# Antibody edits against a Roseivirga helix-turn-helix domain-containing protein

Target sequence: MSKHNSNLNLQIIPEEQFNSRIDKIEGTLSELLEFVKHINKASVIPNMLTSDQVMEALNIKRWKFDQLIADGELEYIRKGRKIYVPEASIKQYFGIK

Starting antibody Fv, numbered sequentially along its heavy and light chains: VH: EVKLLESGPGLVQPSQTLSLTCTVSGFSLTDHAVSWVRQPPGKGLEWIAAIAGSGRTNYNSALKSRLSINRDTSKSQVFLKMNSLQTEDTAIYFCTRLDGSEEGDYWGPGTMVTVSS VL: DIQMTQSPPSLSASLGDKVTITCQASQDISTLLAWYQQKPGKAPRQLIRYASTLELGTPSRFSGSGSGRDFSFSISNVASEDIASYYCLQYWPPKTFGAGTKLEIK

Predicted starting complex, target first:
């Protein structure tokens, strides 16, 4: 993929092309794809929002986010020092299915 | 004016089910969380369950298998059910509005529940 | 559940003393912690919200500080009406009280 830097549609390209061409280990191709994706975007977890992302998405300040947590309106998960909120929990608070 | 008032059976026997009612006034149950807190005689406070304005519930993990919190928003009532009572469940049970707002907290006077043969 | 370790379990103070009570959380709770006063035979009353914000009607001799895991509550110039038990409460569901501190005047 570094040799494919001339190819920006690689957007990342990297993922798909990397899978199909680079690795000949058959049983691990999908694992290598997921590993490359995780390395490339380790900060993004599907269907989960960080506290900052929740505040941005809902256009709320920290005091309101803290209040929603304190009132039991949102589920949360701790990973290290970061707080993540399931997208489904936010939808439930707004009554969205 | 915000008020909360607990009612319950007073004396119950071990293995029976406790049913408590909190009747609230001065606010809508859809706007505020209501919690149950208990205090055994001479001991500290223990938070046990809550129901949020949206209806989402959460429970003290040590008690969760025996607890159920529900409400009837049209009657302004919150209900706590606790199964399989033991003598250690003897306590004053408070219902409270514990939210993070500038209004502060509100507590009922508490209701004593004695679990005894 | 997040555990709260409150110290000391009891305090004996003279009128006019400054006393300090601490709570330590098992996990980072930011500032989502309140301090409660309970007089014998009464329901608890919140004195401080969000670690350091005094509730309306709380005398200024009460104070709170801290964030993360370590929190302090102080009463300066202790008065006879301060005889009570004091509890911290962390607000991340499920909520958890500290074990309490009984304040007596000698």

Structures and effects alike come from computing and comparing predicted interfaces, not from measurement.

## The light-chain loops

Step 1 made light I29E in CDR-L1, where isoleucine only grazed target Arg78. The edit was computed to be unfavorable. Glutamate formed no salt bridge with Arg78, and although light Asp28 gained one with target Arg81, light Gln27 and Leu32 each lost a contact. The isoleucine may have supported the loop's shape.

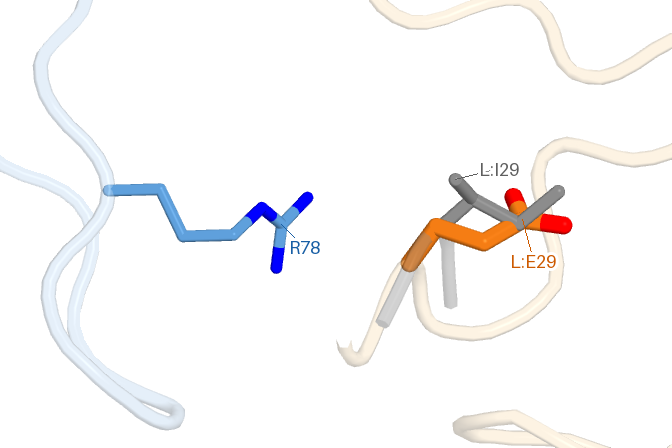
Light I29E near target Arg78, with the old side chain gray, the new one orange and target residues blue. Here and below, any dashes link polar atoms that lie close in one sampled model; the text goes by what most predictions agree on, which may be fewer bonds.

Step 2 tried light Y91E in CDR-L3, replacing a ring that rested on target Ala70. This was predicted to improve binding and became the current lead. Glutamate hardly reached the target, but heavy Gly100 gained a backbone hydrogen bond to target Gln67. Removing the ring perhaps let neighboring loops settle.

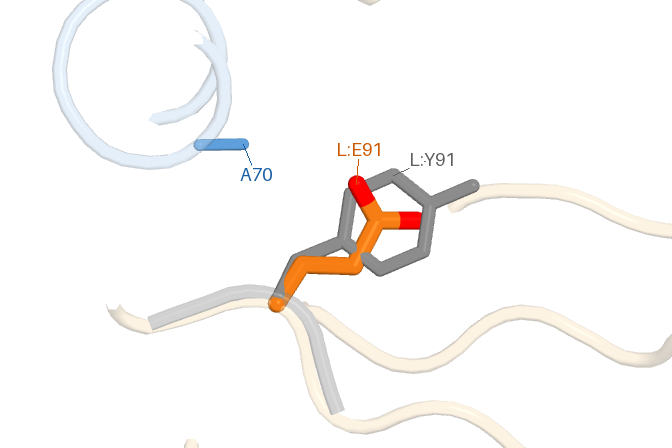
Light Y91E beside target Ala70.

Step 3 replaced that glutamate, which skimmed target Ile69 and Ala70, through light E91M. Predicted binding was essentially unchanged, so glutamate stayed. Methionine packed against Ala70, and the heavy Gly100 bond to Gln67 disappeared. Shedding the ring therefore seemed to matter more than adding charge.

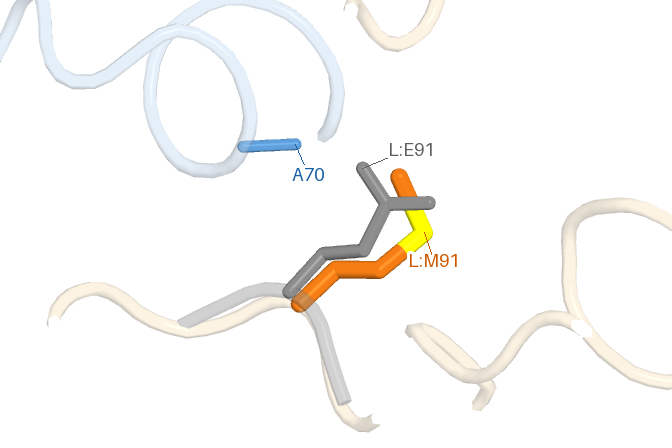
Light E91M beside target Ala70.

Step 4 combined heavy G100I in CDR-H3 with light D28Y and W92Y. Glycine and aspartate had made backbone hydrogen bonds, to target Gln67 and Asp71 and to Arg78 respectively, while tryptophan covered Ile69, Tyr76 and Ile83. By the model, the result was more likely to bind, and it became the current lead. Heavy Ile100 packed against the target's helical Asp66, Gln67 and Ala70. Light Tyr28 kept the backbone bond and added packing on target Arg81, while light Tyr92 retained tryptophan's partners. Extra buried surface plausibly helped, though no edit was isolated.

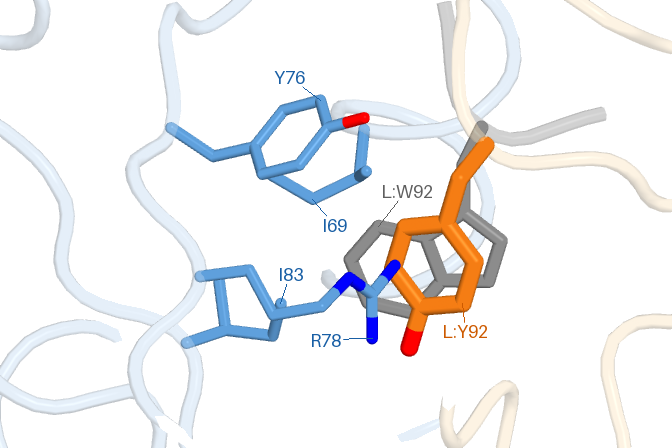
Light W92Y among target Ile69, Tyr76, Arg78 and Ile83.

## CDR-H2 and its neighbors

Step 5 introduced heavy G53Y and R56Q with light L32F. The glycine backbone had bonded to target Glu73, arginine had paired with Glu75 and bonded to Gly72, and leucine had touched Asp66. The combination was predicted to impair binding. Both rings added contacts, but heavy Gln56 offered only a hydrogen bond to Glu75. Losing the salt bridge may have outweighed the added packing.

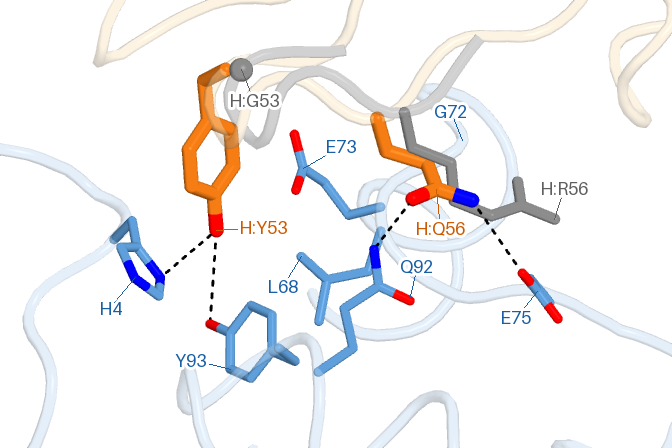
Heavy R56Q and G53Y near target Leu68, Gly72, Glu73, Glu75 and Tyr93.

Step 6 tested heavy D31S, at a CDR-H1 position without a lasting target contact. The model saw no real difference, and the edit was not kept. Serine also stayed clear of the target, which probably explains the indifference.

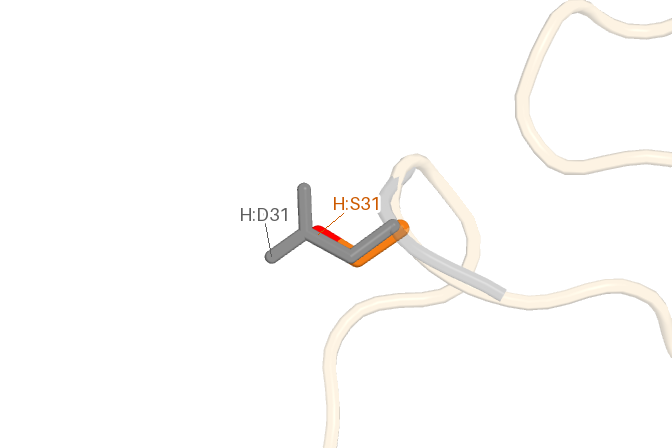
Heavy D31S, with no target residue close enough to draw.

Step 7 joined heavy A52N and R56K to light P93D. Alanine had rested on target Gly72 and Glu73, and arginine had paired with Glu75. Proline had packed against Ile69 and Ala70, with a backbone bond to Tyr76. This design was computed to be much less likely to bind. Heavy Asn52 gained hydrogen bonds, but heavy Lys56 missed Glu75 and light Asp93 lost proline's hold. Positive charge alone apparently did not reproduce arginine's reach and geometry.

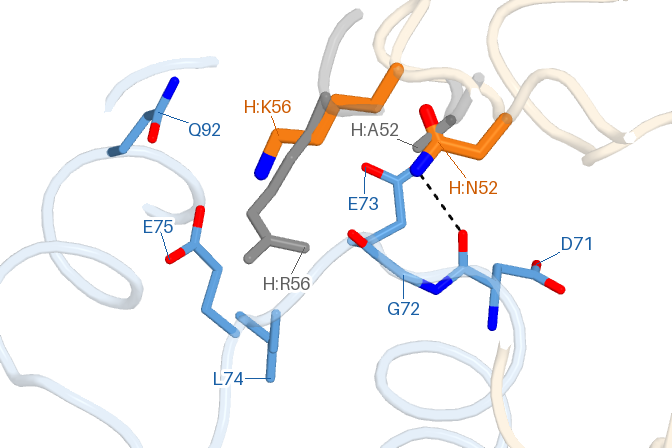
Heavy A52N and R56K near target Asp71, Gly72, Glu73 and Glu75.

Step 8 brought together heavy G53L, light L32N and light P93Y, at positions touching target Glu73, Asp66 and the Ile69/Ala70/Tyr76 patch, respectively. The set was computed to be strongly unfavorable. The model could not place the antibody reliably, so contacts offered no explanation.

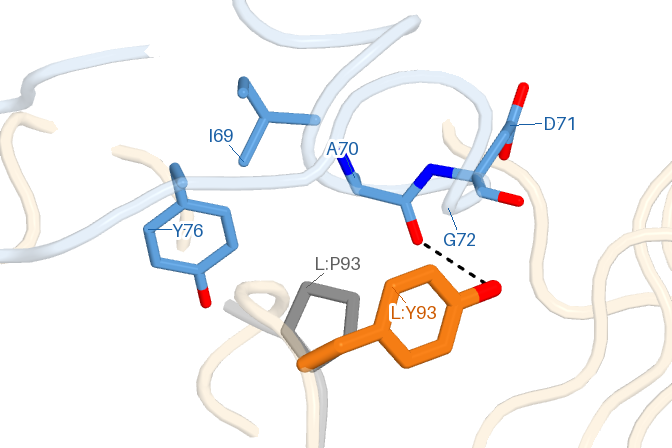
Light P93Y with target Ile69, Ala70 and Tyr76.

Step 9 made heavy S54F, where serine bonded to target Glu73 through both backbone and side chain. Binding was predicted to suffer. Phenylalanine kept the backbone bond and reached target Gln92 and Tyr93, but a large nonpolar ring may fit poorly beside the charged Glu73.

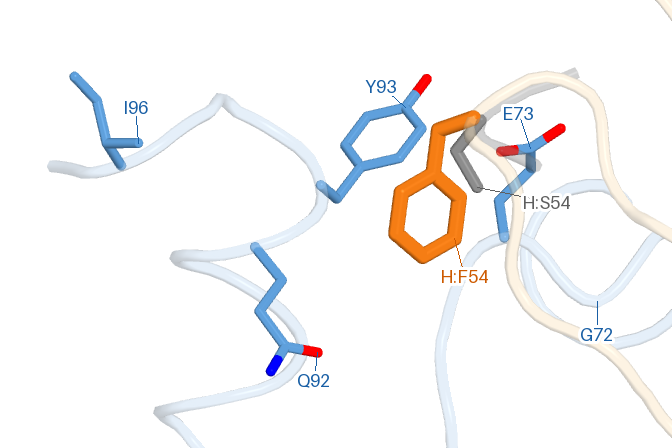
Heavy S54F near target Glu73, Gln92 and Tyr93.

## CDR-L3 and the surrounding loops

Step 10 applied light Y28D, Y92D and P93S. The first tyrosine had engaged target Arg78 and Arg81, while the second tyrosine and the proline covered Ile69, Ala70, Tyr76 and Ile83. The edits were predicted to impair binding severely. Light Asp92 formed a salt bridge with Arg78, but both CDR-L3 positions let go of Ile69. The new charge pair seemingly could not replace nonpolar packing.

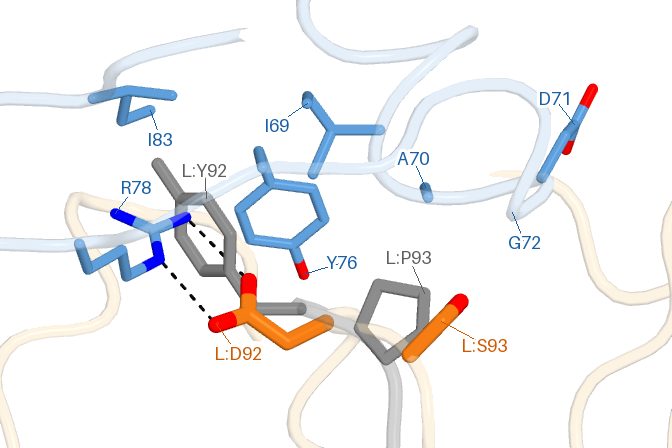
Light P93S and Y92D near target Ile69, Ala70, Tyr76, Arg78 and Ile83.

Step 11 grouped heavy A33V, heavy A52V and light L32M, whose original side chains met target Asp71, Gly72 and Glu73, and Asp66, respectively. By the model, binding became far less likely. All three kept their partners, yet heavy Ser54 lost its backbone bond to target Glu73 and light Pro93 slipped off Ile69. The branched valines may have crowded a close fit.

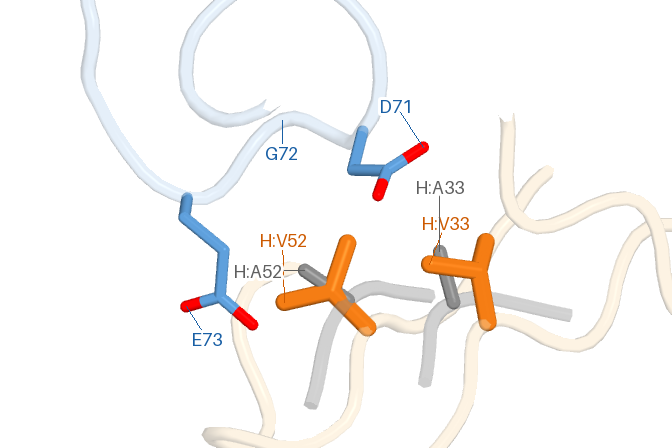
Heavy A52V and A33V against target Asp71, Gly72 and Glu73.

Step 12 combined heavy S101P with light Y28I and Y92V. Serine had merely brushed target Gln67, while the tyrosines engaged Arg78 and Arg81, and Ile69, Tyr76 and Ile83. The computed effect was highly unfavorable. Heavy Pro101 reached target Trp63, but light Ile28 touched only Arg78 and light Val92 only Tyr76. These smaller nonpolar side chains probably could not span the surfaces the rings had covered.

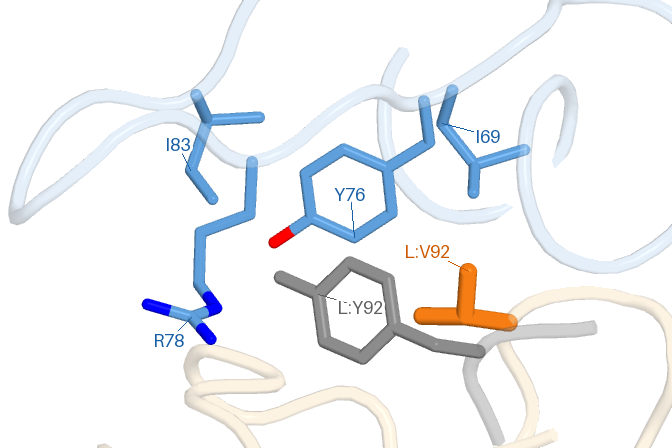
Light Y92V near target Ile69, Tyr76, Arg78 and Ile83.

Step 13 tried heavy S54A, removing the hydroxyl that bonded to target Glu73. The edit was computed to be neutral, and serine stayed. Alanine preserved the backbone bond and touched target Tyr93. The hydroxyl thus looked dispensable, pointing to bulk as phenylalanine's problem.

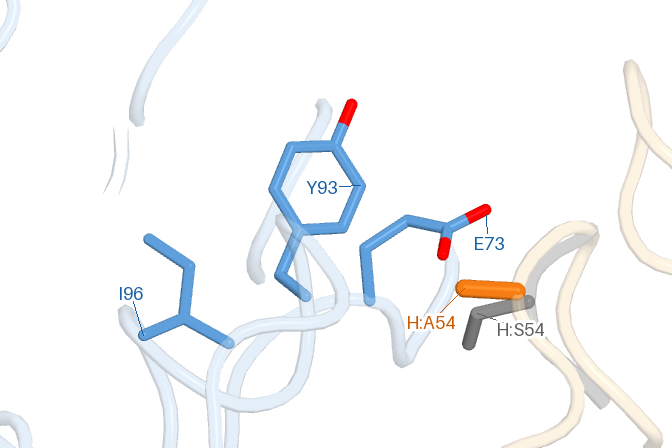
Heavy S54A near target Glu73 and Tyr93.

Step 14 made heavy I100H with light L32A and P93N, replacing three side chains packed along the target helix from Asp66 to Ala70. A large loss of binding was predicted. Heavy His100 and light Asn93 made hydrogen bonds in place of packing, and light Ala32 lost contact. This helix appeared to prefer nonpolar cover.

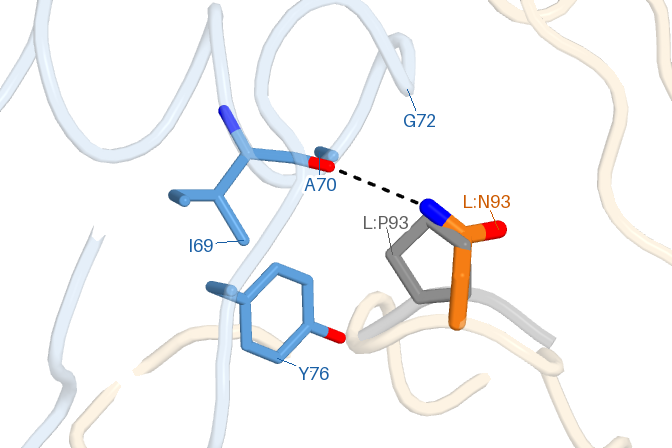
Light P93N near target Ile69, Ala70, Gly72 and Tyr76.

## The heavy-chain loops and the light-chain rim

Step 15 tested heavy N58D, where asparagine lay just within reach of target Gly72. Predicted binding held steady, and the current lead was retained. Aspartate was equally peripheral, so its charge probably mattered little.

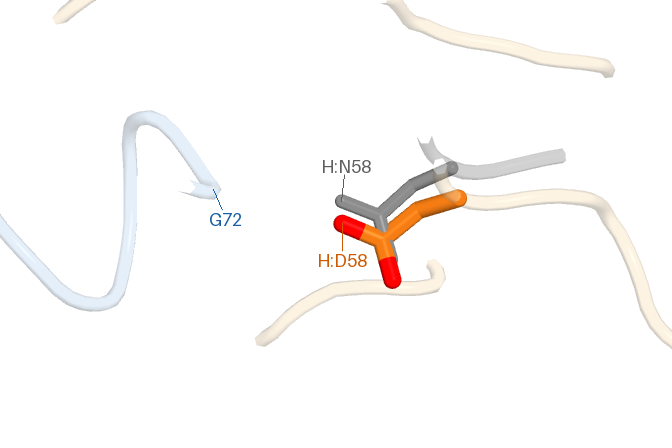
Heavy N58D near target Gly72.

Step 16 combined heavy S54G with light L32Q and P93F. Serine had bonded to target Glu73, leucine had touched Asp66, and proline had held Ile69, Ala70 and Tyr76. The model rated this design less likely to bind. Heavy Gly54 kept the backbone bond, and light Gln32 added a bond to target Asp66. Light Phe93 spread onto target Asp71 and Gly72 but left Ile69. Losing that contact or proline's rigidity may have contributed.

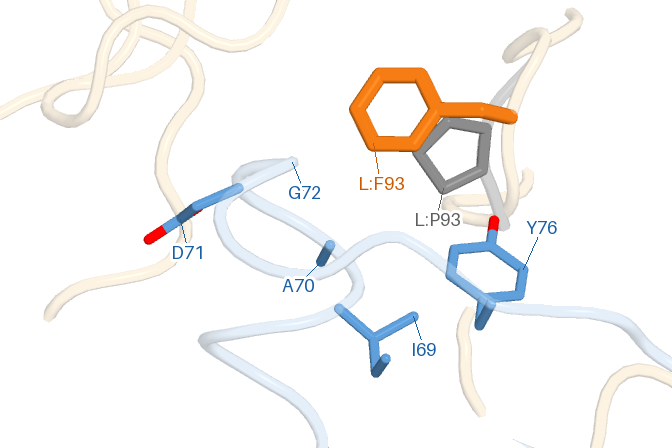
Light P93F near target Ile69, Ala70, Asp71, Gly72 and Tyr76.

Step 17 introduced heavy T57K, heavy D99G and light S30D. Only the aspartate had touched the target, faintly, at Gln67. The trio was computed to be favorable and became the current lead. Neither new heavy residue made a steady contact, but light Asp30 formed a salt bridge with target Arg78. Light Tyr28 and Tyr92 also gained contacts with that arginine, and light Tyr50 bonded to target Asp66. Pairing Arg78 while keeping the rings is a plausible reason, although the edits were not tested separately.

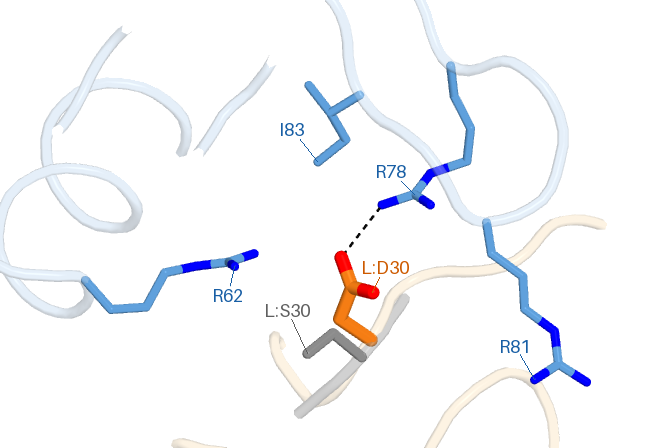
Light S30D near target Arg62, Arg78, Arg81 and Ile83.

## What the target wants

The best design came from step 17 and carried heavy T57K, D99G and G100I with light D28Y, S30D, Y91E and W92Y. Its interface was confidently modelled, and it was predicted to be far more likely to bind than the starting antibody.

Final sequences: VH: EVKLLESGPGLVQPSQTLSLTCTVSGFSLTDHAVSWVRQPPGKGLEWIAAIAGSGRKNYNSALKSRLSINRDTSKSQVFLKMNSLQTEDTAIYFCTRLGISEEGDYWGPGTMVTVSS VL: DIQMTQSPPSLSASLGDKVTITCQASQYIDTLLAWYQQKPGKAPRQLIRYASTLELGTPSRFSGSGSGRDFSFSISNVASEDIASYYCLQEYPPKTFGAGTKLEIK

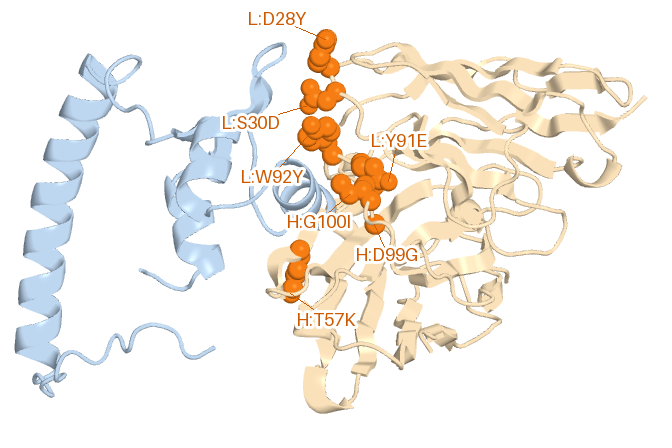
The final complex, with the target pale blue, the binder pale orange and side chains differing from the start as orange spheres.

The predictions favored nonpolar cover for the target's Asp66 to Ala70 helix and neighboring Tyr76 and Ile83: heavy Ile100, light Leu32, an aromatic at light 92 and light Pro93. Every design replacing that leucine or proline fared worse, though always alongside other edits.

At the target's Asp71 to Glu75 stretch, they favored small residues at heavy 33 and 52 to 54, backbone hydrogen bonds to Glu73, and heavy Arg56 paired with Glu75. Around target Arg78 and Arg81, they favored a ring at light 28 and an acid at light 30.

The predictions argued against an acid at light 29, tyrosine at light 91, bulk at the tip of CDR-H2, and trading established nonpolar packing for extra polar bonds.